# Mutating a nanobody against a Ruthenibacterium peptidase domain protein

The target was the peptidase S24/S26A/S26B/S26C domain-containing protein from Ruthenibacterium lactatiformans.

Target sequence: MSEQKKWEDSFTRTMNLEMNSVTARADFLIPVDKSLEPFYSVDDIIMIQSQPDVFEGEQGMFLIDGKPFVKIRRKDHLESLQPHIPPVPLGPNVVCKGKVIGVVAPEWIESELKPLSTSGDEK

Starting nanobody, numbered sequentially along the chain: QVQLQESGGGLVQAGGSLRLSCAASGGDFSLNTWAWFRQAPGKAREFAAGINDLLRITDYEDSVKGRFTISRDNAKNTMYLQMNSLKPEDTAVYYCAATFVVIIKFGKNESLYDYWGKGTQVTVSS

The two are predicted to dock like this:
């Protein structure tokens, strides 16, 4: 392992989020841990407004068989942001967590490196 | 398929301490918000403590503030509840709950949490 990789594995990133008219609408955040090109990059933080449905054409955060995904709502299925992933039919296995309302702008974030902890020492 | 497993419950004398653990397994995604709920005999299940490391938010029900400390070990995918100065009123089944979202306004409603453990009994004798 490179020296940079070892150092990164010893830390976790925490953030202070600026509260403004956009971030105040968000109920949830989702850190992107896998690229969702062309729309999202690794390290993007997606803002979600909690609601039971989204309109056709909107992006939503869904649980599909208990696993989380960002998908586009279509009339009778969920469409992937990644190419060549099959659509998912709507059904009782699909639960909407809310509407994607944007990505947190870098200037709204004050990030800090925190040493990786075995006890969660946020006192 | 995410599974949450509580441990560390048991019988303890008033004034004593216990440490509860909750380990997650079976998911290929991060659990970003964690909480302990508890259900005393004959009562509704209620929020006790919650934690979100990304925003550095912890929250506690008033009756446990100063006595309970919630913490996370991200490397072990485990949450803890250190319970000190235990009282008979703390007797309950304690449930681990978690969700994959980061909850910005730390919520006490059970519906915010997608994954639940089976519970562990804590009994505090006088």
């Amino acid at each position: 392992m490179s020296e940079q990789k070892k150092w990164e594995d010893s830390f976790t990133r925490t953030m202070n989020l600026e509260m403004n008219s956009v971030t105040a609408r968000a109920d949830f955040l989702i850190p992107v841990d896998k690229s969702l090109e062309p729309f999202y990059s690794v390290d993007d933080i997606i803002m979600i407004q909690s609601q039971p449905d989204v309109f056709e054409g909107e992006q939503g955060m869904f649980l599909i068989d208990g696993k989380p995904f960002v998908k586009i709502r279509r009339k009778d299925h969920l469409e992937s942001l990644q190419p060549h992933i099959p659509p998912v039919p709507l059904g009782p296995n699909v639960v909407c967590k809310g509407k994607v309302i944007g990505v947190v702008a870098p200037e709204w974030i004050e990030s800090e490196l925190k040493p990786l902890s075995t006890s969660g020492d946020e006192k | 398929q995410v599974q949450l497993q509580e441990s560390g419950g048991g019988l303890v004398q008033a004034g004593g301490s216990l440490r509860l653990s909750c380990a997650a397994s079976g998911g290929d995604f991060s659990l970003n918000t964690w909480a302990w709920f508890r259900q005393a005999p004959g009562k509704a299940r209620e929020f006790a403590a919650g934690i979100n490391d990304l925003l550095r938010i912890t929250d506690y029900e008033d009756s446990v503030k100063g006595r309970f400390t919630i913490s996370r070990d991200n490397a072990k995918n485990t949450m803890y509840l250190q319970m000190n100065s235990l009282k008979p009123e703390d007797t309950a089944v304690y449930y681990c709950a978690a969700t994959f979202v980061v909850i910005i306004k730390f919520g006490k409603n059970e519906s915010l949490y997608d994954y639940w453990g089976k519970g562990t009994q804590v009994t505090v004798s006088s």

Every structure and every gain or loss in binding described here is a computational prediction, with no measurement to confirm it.

## The CDR loops along target residues 14–29

The first mutant was R56→S, in the nanobody's CDR2, where the arginine had rested against target T14. It ranked worse than the parent sequence, and no reliable complex emerged. Serine may have been too short to replace that contact, at least with the rest of the nanobody unchanged.

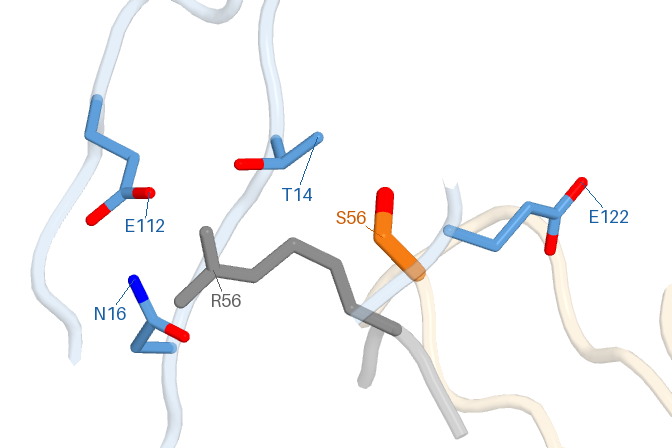
R56→S near target T14 and N16, with the old side chain in gray, the new one in orange and target residues in blue. Here and below, any dashes link polar atoms that lie close in one sampled model; the description keeps to bonds found in a majority of the models.

In CDR3, I104→L replaced a residue that lay against target A26, D27, F28 and L29 and formed a backbone hydrogen bond with D27. The mutation was predicted to be neutral, so the parent sequence stayed. The nanobody shifted and leucine lost touch with F28, but the other contacts survived. Two hydrophobic side chains of equal size apparently served about equally well.

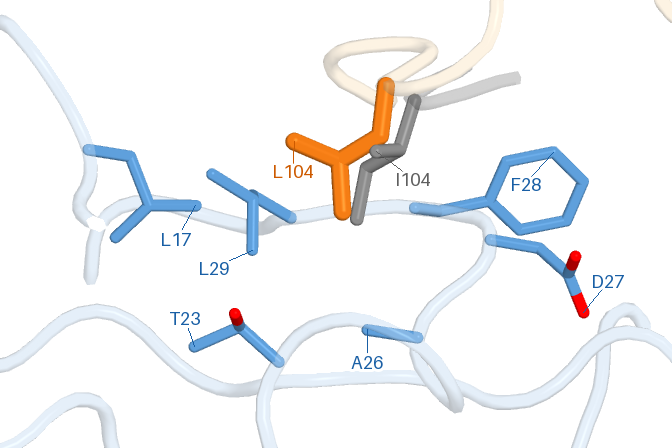
I104→L beside target A26, D27, F28 and L29.

S30→R put a long, positive side chain at a CDR1 position that had no steady contact with the target. By the model, this mutant was less likely to bind. It could not be placed on the target with confidence, and the contacts offered no explanation.

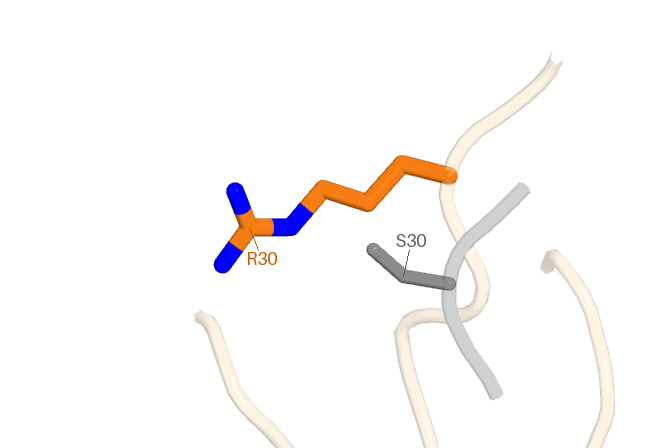
S30→R, with no target residue close enough to be drawn.

Back in CDR2, L55→W enlarged a side chain that nestled against target M15. The mutant ranked far worse and gave no dependable binding arrangement. Tryptophan is hydrophobic too, but its rigid double ring may have been too bulky for the space.

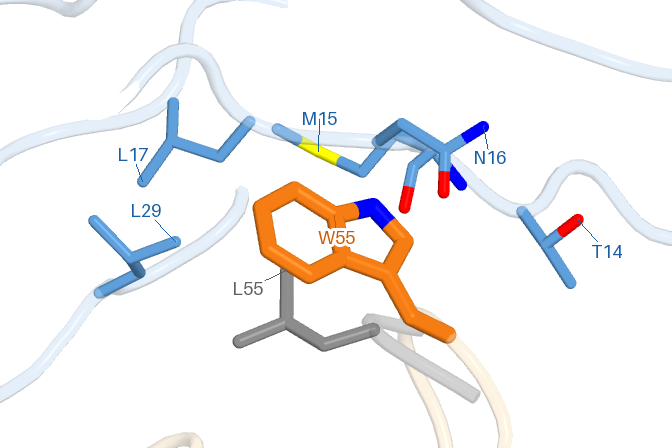
L55→W near target M15 and L17, with the mutant laid onto the earlier design's position.

K105→R exchanged one positive residue for another in CDR3, where the lysine only grazed target D27. The prediction was strongly deleterious, leaving no trustworthy complex. So light a contact does not explain the loss, though arginine's broad, flat tip might fit poorly where a slim lysine can sit.

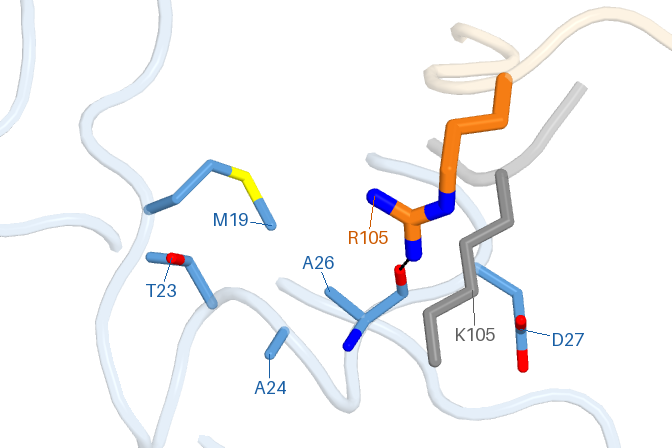
K105→R near target A24, A26 and D27.

## Around target M15 and the 61–68 patch

Y115→M removed a CDR3 tyrosine that was hydrogen-bonded to the backbone of target G66. The model made this mutant much less likely to bind and did not settle on a placement. Methionine has neither the hydroxyl nor the ring, and either loss could have mattered.

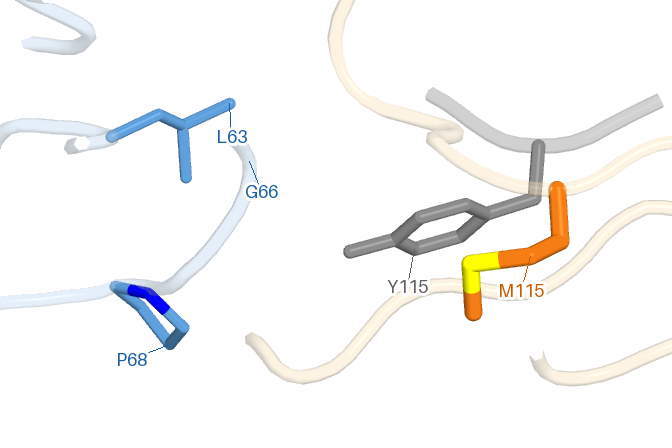
Y115→M beside target L63, G66 and P68.

L55→V shortened the CDR2 leucine that leaned on target M15. This ranked far below the parent sequence, with no convincing complex. Valine branches close to the backbone and may not have reached far enough. Together with the tryptophan result, this suggested that the site needed something near leucine's size and shape.

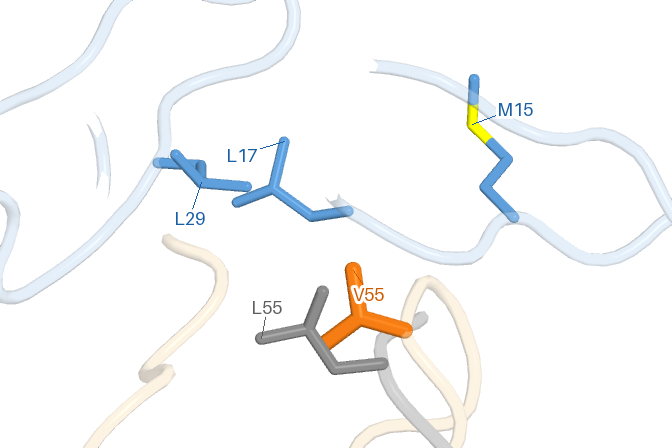
L55→V near target M15, L17 and L29.

In CDR1, F29→L took away an aromatic ring that lay against target K67 and P68. The mutation was predicted to be highly deleterious, and the docking became uncertain. A flat ring can stack on proline and along the stem of lysine, which leucine probably did less well in this parent sequence.

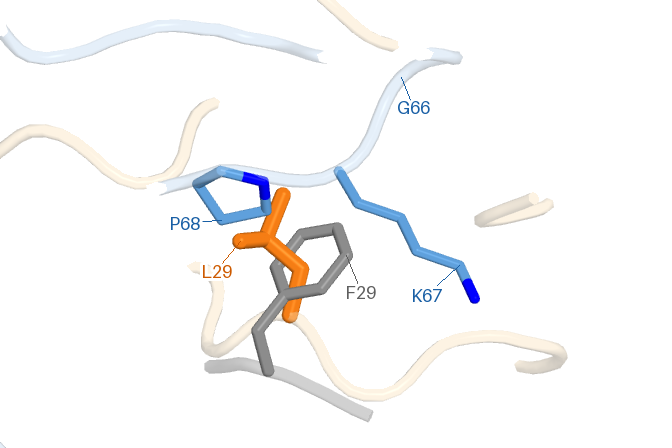
F29→L near target K67 and P68, with the mutant overlaid on the earlier design's position.

F100→D altered a CDR3 residue that touched target I30, M61, L63, P68 and K97. The mutant ranked much worse, and no credible interface was found. Although K97 offered a positive partner, the patch is mostly hydrophobic, and keeping a negative charge there, away from water, was probably costly.

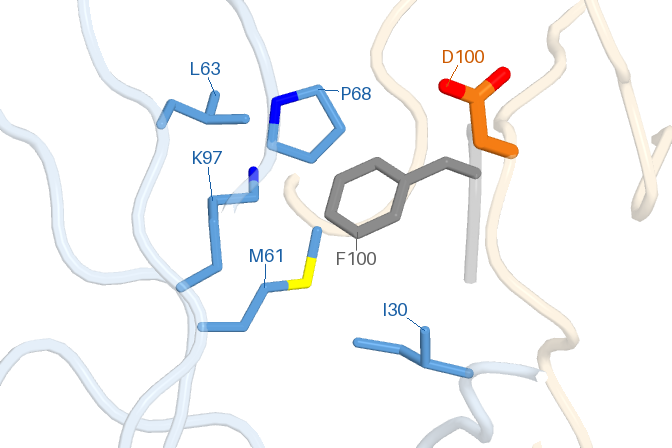
F100→D beside target I30, M61, L63, P68 and K97.

## The 26–31 stretch and the surrounding loops

One mutant combined S30→R, R56→G and I104→L. In the parent sequence, S30 had no lasting target contact, R56 touched target T14, and I104 lay along target residues 26–29. The combination ranked better and became the new parent sequence.

The nanobody shifted, with neither R30 nor G56 holding a steady contact. L104 kept target A26, D27 and L29, including the backbone bond to D27, but lost F28. No single mutation can take the credit: alone, S30→R had been deleterious and I104→L neutral, and R56→G was never tried separately. Glycine may have let CDR2 bend differently, but the contacts did not explain the gain. An arginine at position 56 was evidently dispensable in this combination.

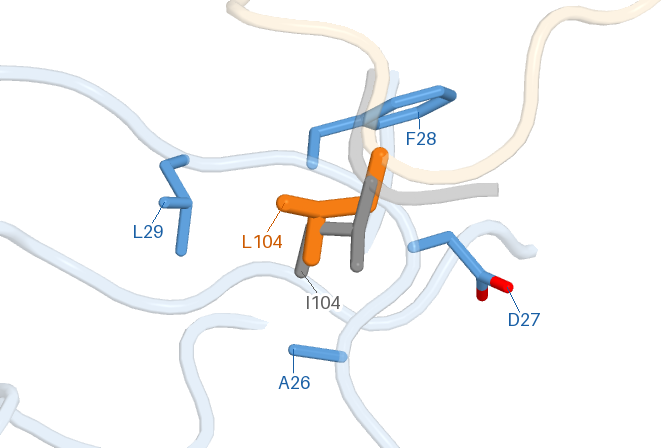
I104→L, from the triple mutant, beside target A26, D27, F28 and L29.

V102→L, L104→K and L112→I came together in CDR3. V102 had formed a backbone hydrogen bond with target L29 and touched L29 and P31. L104 lay against target A26, D27 and L29, while L112 touched target F28 and hydrogen-bonded to K97 through backbone. The trio was far less likely to bind, by the model, and yielded no reliable structure of the complex. A charge at 104 or altered branching at 102 and 112 could have disturbed the close fit, but the effects could not be separated.

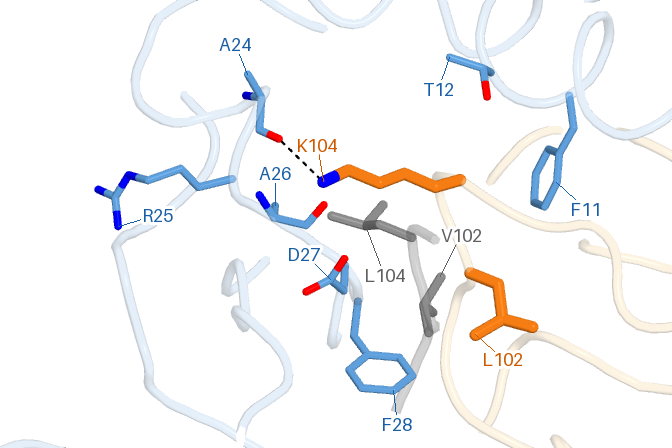
L104→K and V102→L, with target residues including A24, R25, A26, D27 and F28.

N109→D added a negative charge at a CDR3 position with no consistent target contact. It was predicted to be beneficial and was carried forward. The aspartate made no steady contact in this mutant either, so the reason was unclear. Longer-range attraction to a positive residue such as target K97 was one possibility.

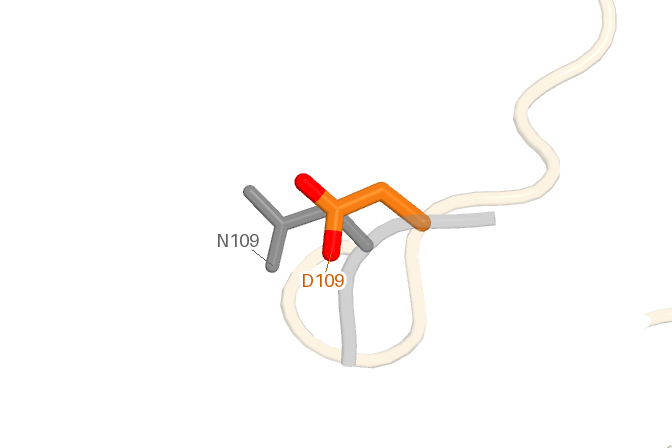
N109→D, with no target residue near enough to appear.

## CDR2 beside target residues 12–15

L54→V trimmed a CDR2 residue that shared a backbone hydrogen bond with target M15 and, in this parent sequence, touched M15, L29, P31 and I45. The mutant ranked about the same and was not kept. Valine retained both the bond and the packing with M15 while giving up the rest. The M15 pairing therefore seemed more important than the side chain's longer reach.

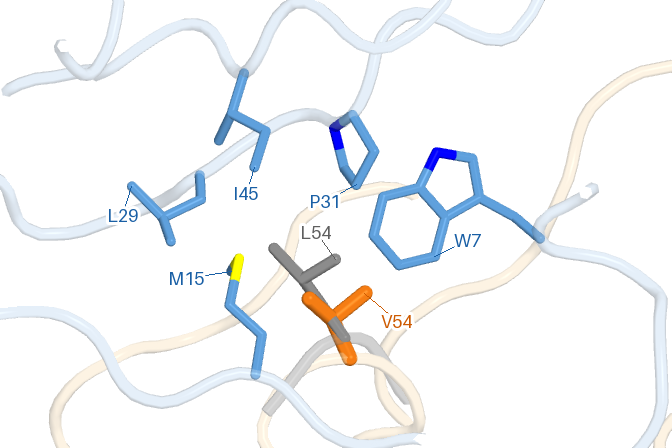
L54→V among target M15, L29, P31 and I45.

Next door, D53→T replaced an aspartate that only brushed target T12, R13 and T14. By the model, binding became less likely. Threonine kept just a faint contact with R13. Losing a negative charge near that arginine may have hurt, or the aspartate may have helped shape CDR2.

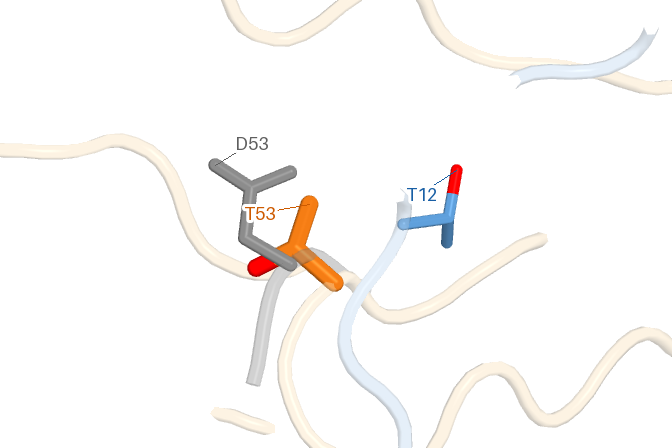
D53→T near target T12.

## CDR1 and CDR3 over the hydrophobic face

F29→Y and N32→S in CDR1 were combined with V101→T in CDR3. Beforehand, F29 rested on target K67 and P68, N32 skimmed target P31, and V101 sat against target F28 and I30. This mutant ranked far worse, and its placement was unresolved. Both F29→Y and V101→T brought hydroxyl groups to largely nonpolar contacts, a plausible cost, though none of the three mutations was isolated.

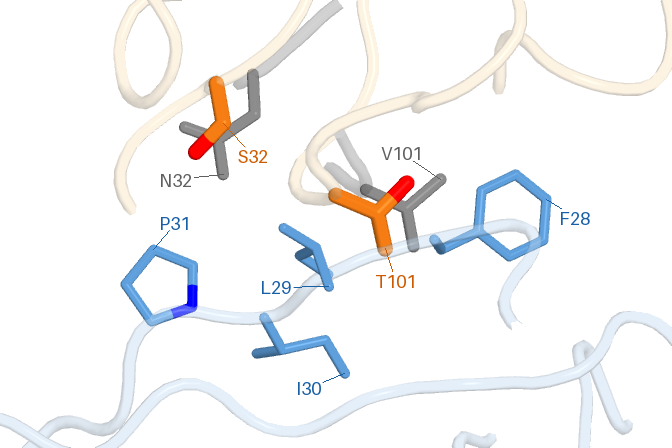
V101→T and N32→S near target F28, L29, I30 and P31.

L104→A cut back the CDR3 side chain that covered target A26, D27 and L29, at a position whose backbone paired with D27. A strongly deleterious effect was predicted, with no well-defined complex. Alanine can make the same backbone bond, so the loss probably came from missing hydrophobic bulk, which isoleucine and leucine both supplied.

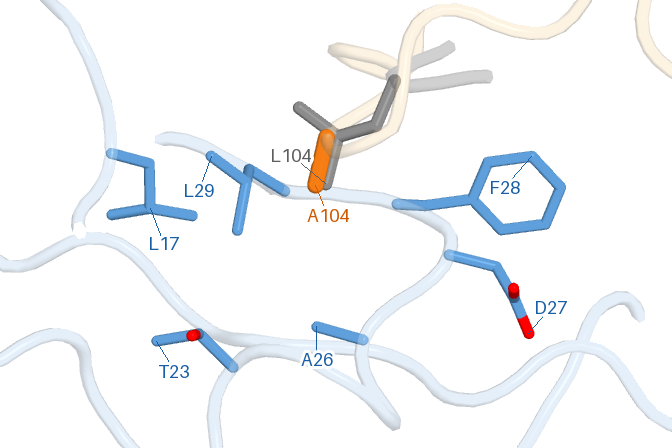
L104→A beside target A26, D27, F28 and L29.

F100→H put a smaller, more polar ring in place of the CDR3 phenylalanine that touched target I30, M61, L63, P68 and K97. The mutant was more likely to bind, by the model, and replaced the parent sequence.

Histidine itself made no steady target contact, and the nanobody shifted. Its V101 gained target M61 and P68, and L104 regained target F28. Meanwhile, F29 left target K67 and P68, and L54 left target P31. The smaller ring may have allowed V101 to take over part of the hydrophobic patch. Unlike aspartate, histidine is mostly uncharged and remains aromatic, which could explain why the two replacements fared so differently.

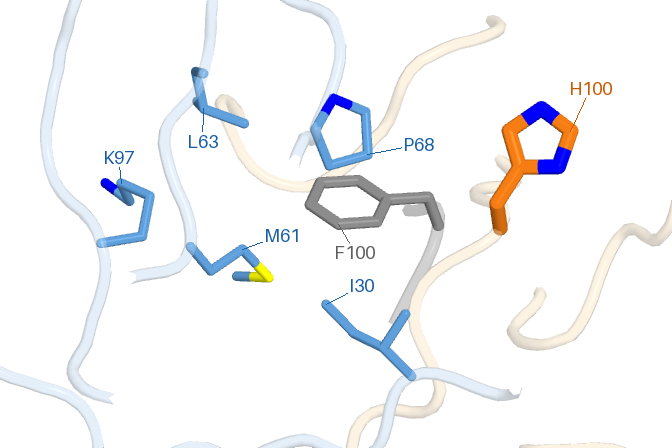
F100→H beside target I30, M61, L63, P68 and K97.

## The whole interface

The best design carried S30→R, R56→G, F100→H, I104→L and N109→D. It ranked far better than the starting nanobody, and its interface was predicted with confidence.

Final sequence: QVQLQESGGGLVQAGGSLRLSCAASGGDFRLNTWAWFRQAPGKAREFAAGINDLLGITDYEDSVKGRFTISRDNAKNTMYLQMNSLKPEDTAVYYCAATHVVILKFGKDESLYDYWGKGTQVTVSS

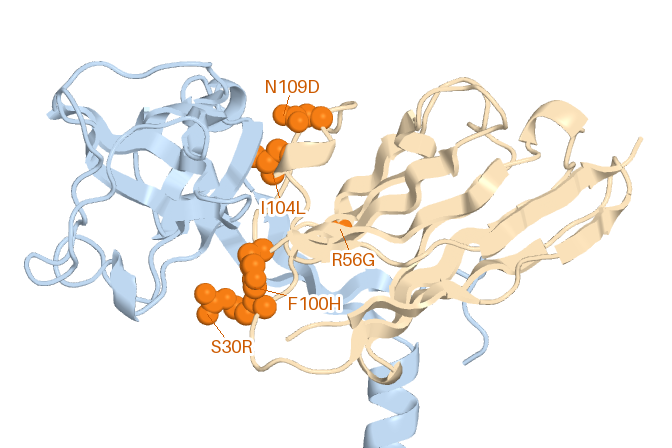
The whole final complex, with the target in pale blue, the nanobody in pale orange and the side chains that differ from the start as orange spheres.

The predictions favored backbone pairing supported by closely fitted hydrophobic side chains. In CDR3, nanobody V102 paired with target L29 and L104 with target D27. Position 104 suited leucine or isoleucine, while V101 covered target F28, M61 and P68, and L112 lay against F28 and K97. In CDR2, position 54 paired with target M15 and accepted leucine or valine. Position 55, against target M15 and L17, preferred leucine to either a larger or a smaller replacement.

Complementary charges were favored around that core. In the final model, nanobody K105 formed a salt bridge with target D27 and hydrogen bonds to the backbone of A24 and A26. Target K97 formed a salt bridge with nanobody D109 and a hydrogen bond with S111. At position 100, histidine was preferred even without a steady contact of its own.

The predictions argued against aspartate at 100, alanine at 104, tryptophan or valine at 55, arginine at 105 and threonine at 53. They also disfavored F29→L and Y115→M, although both were tried before the nanobody shifted, and neither position was among the final model's main contacts.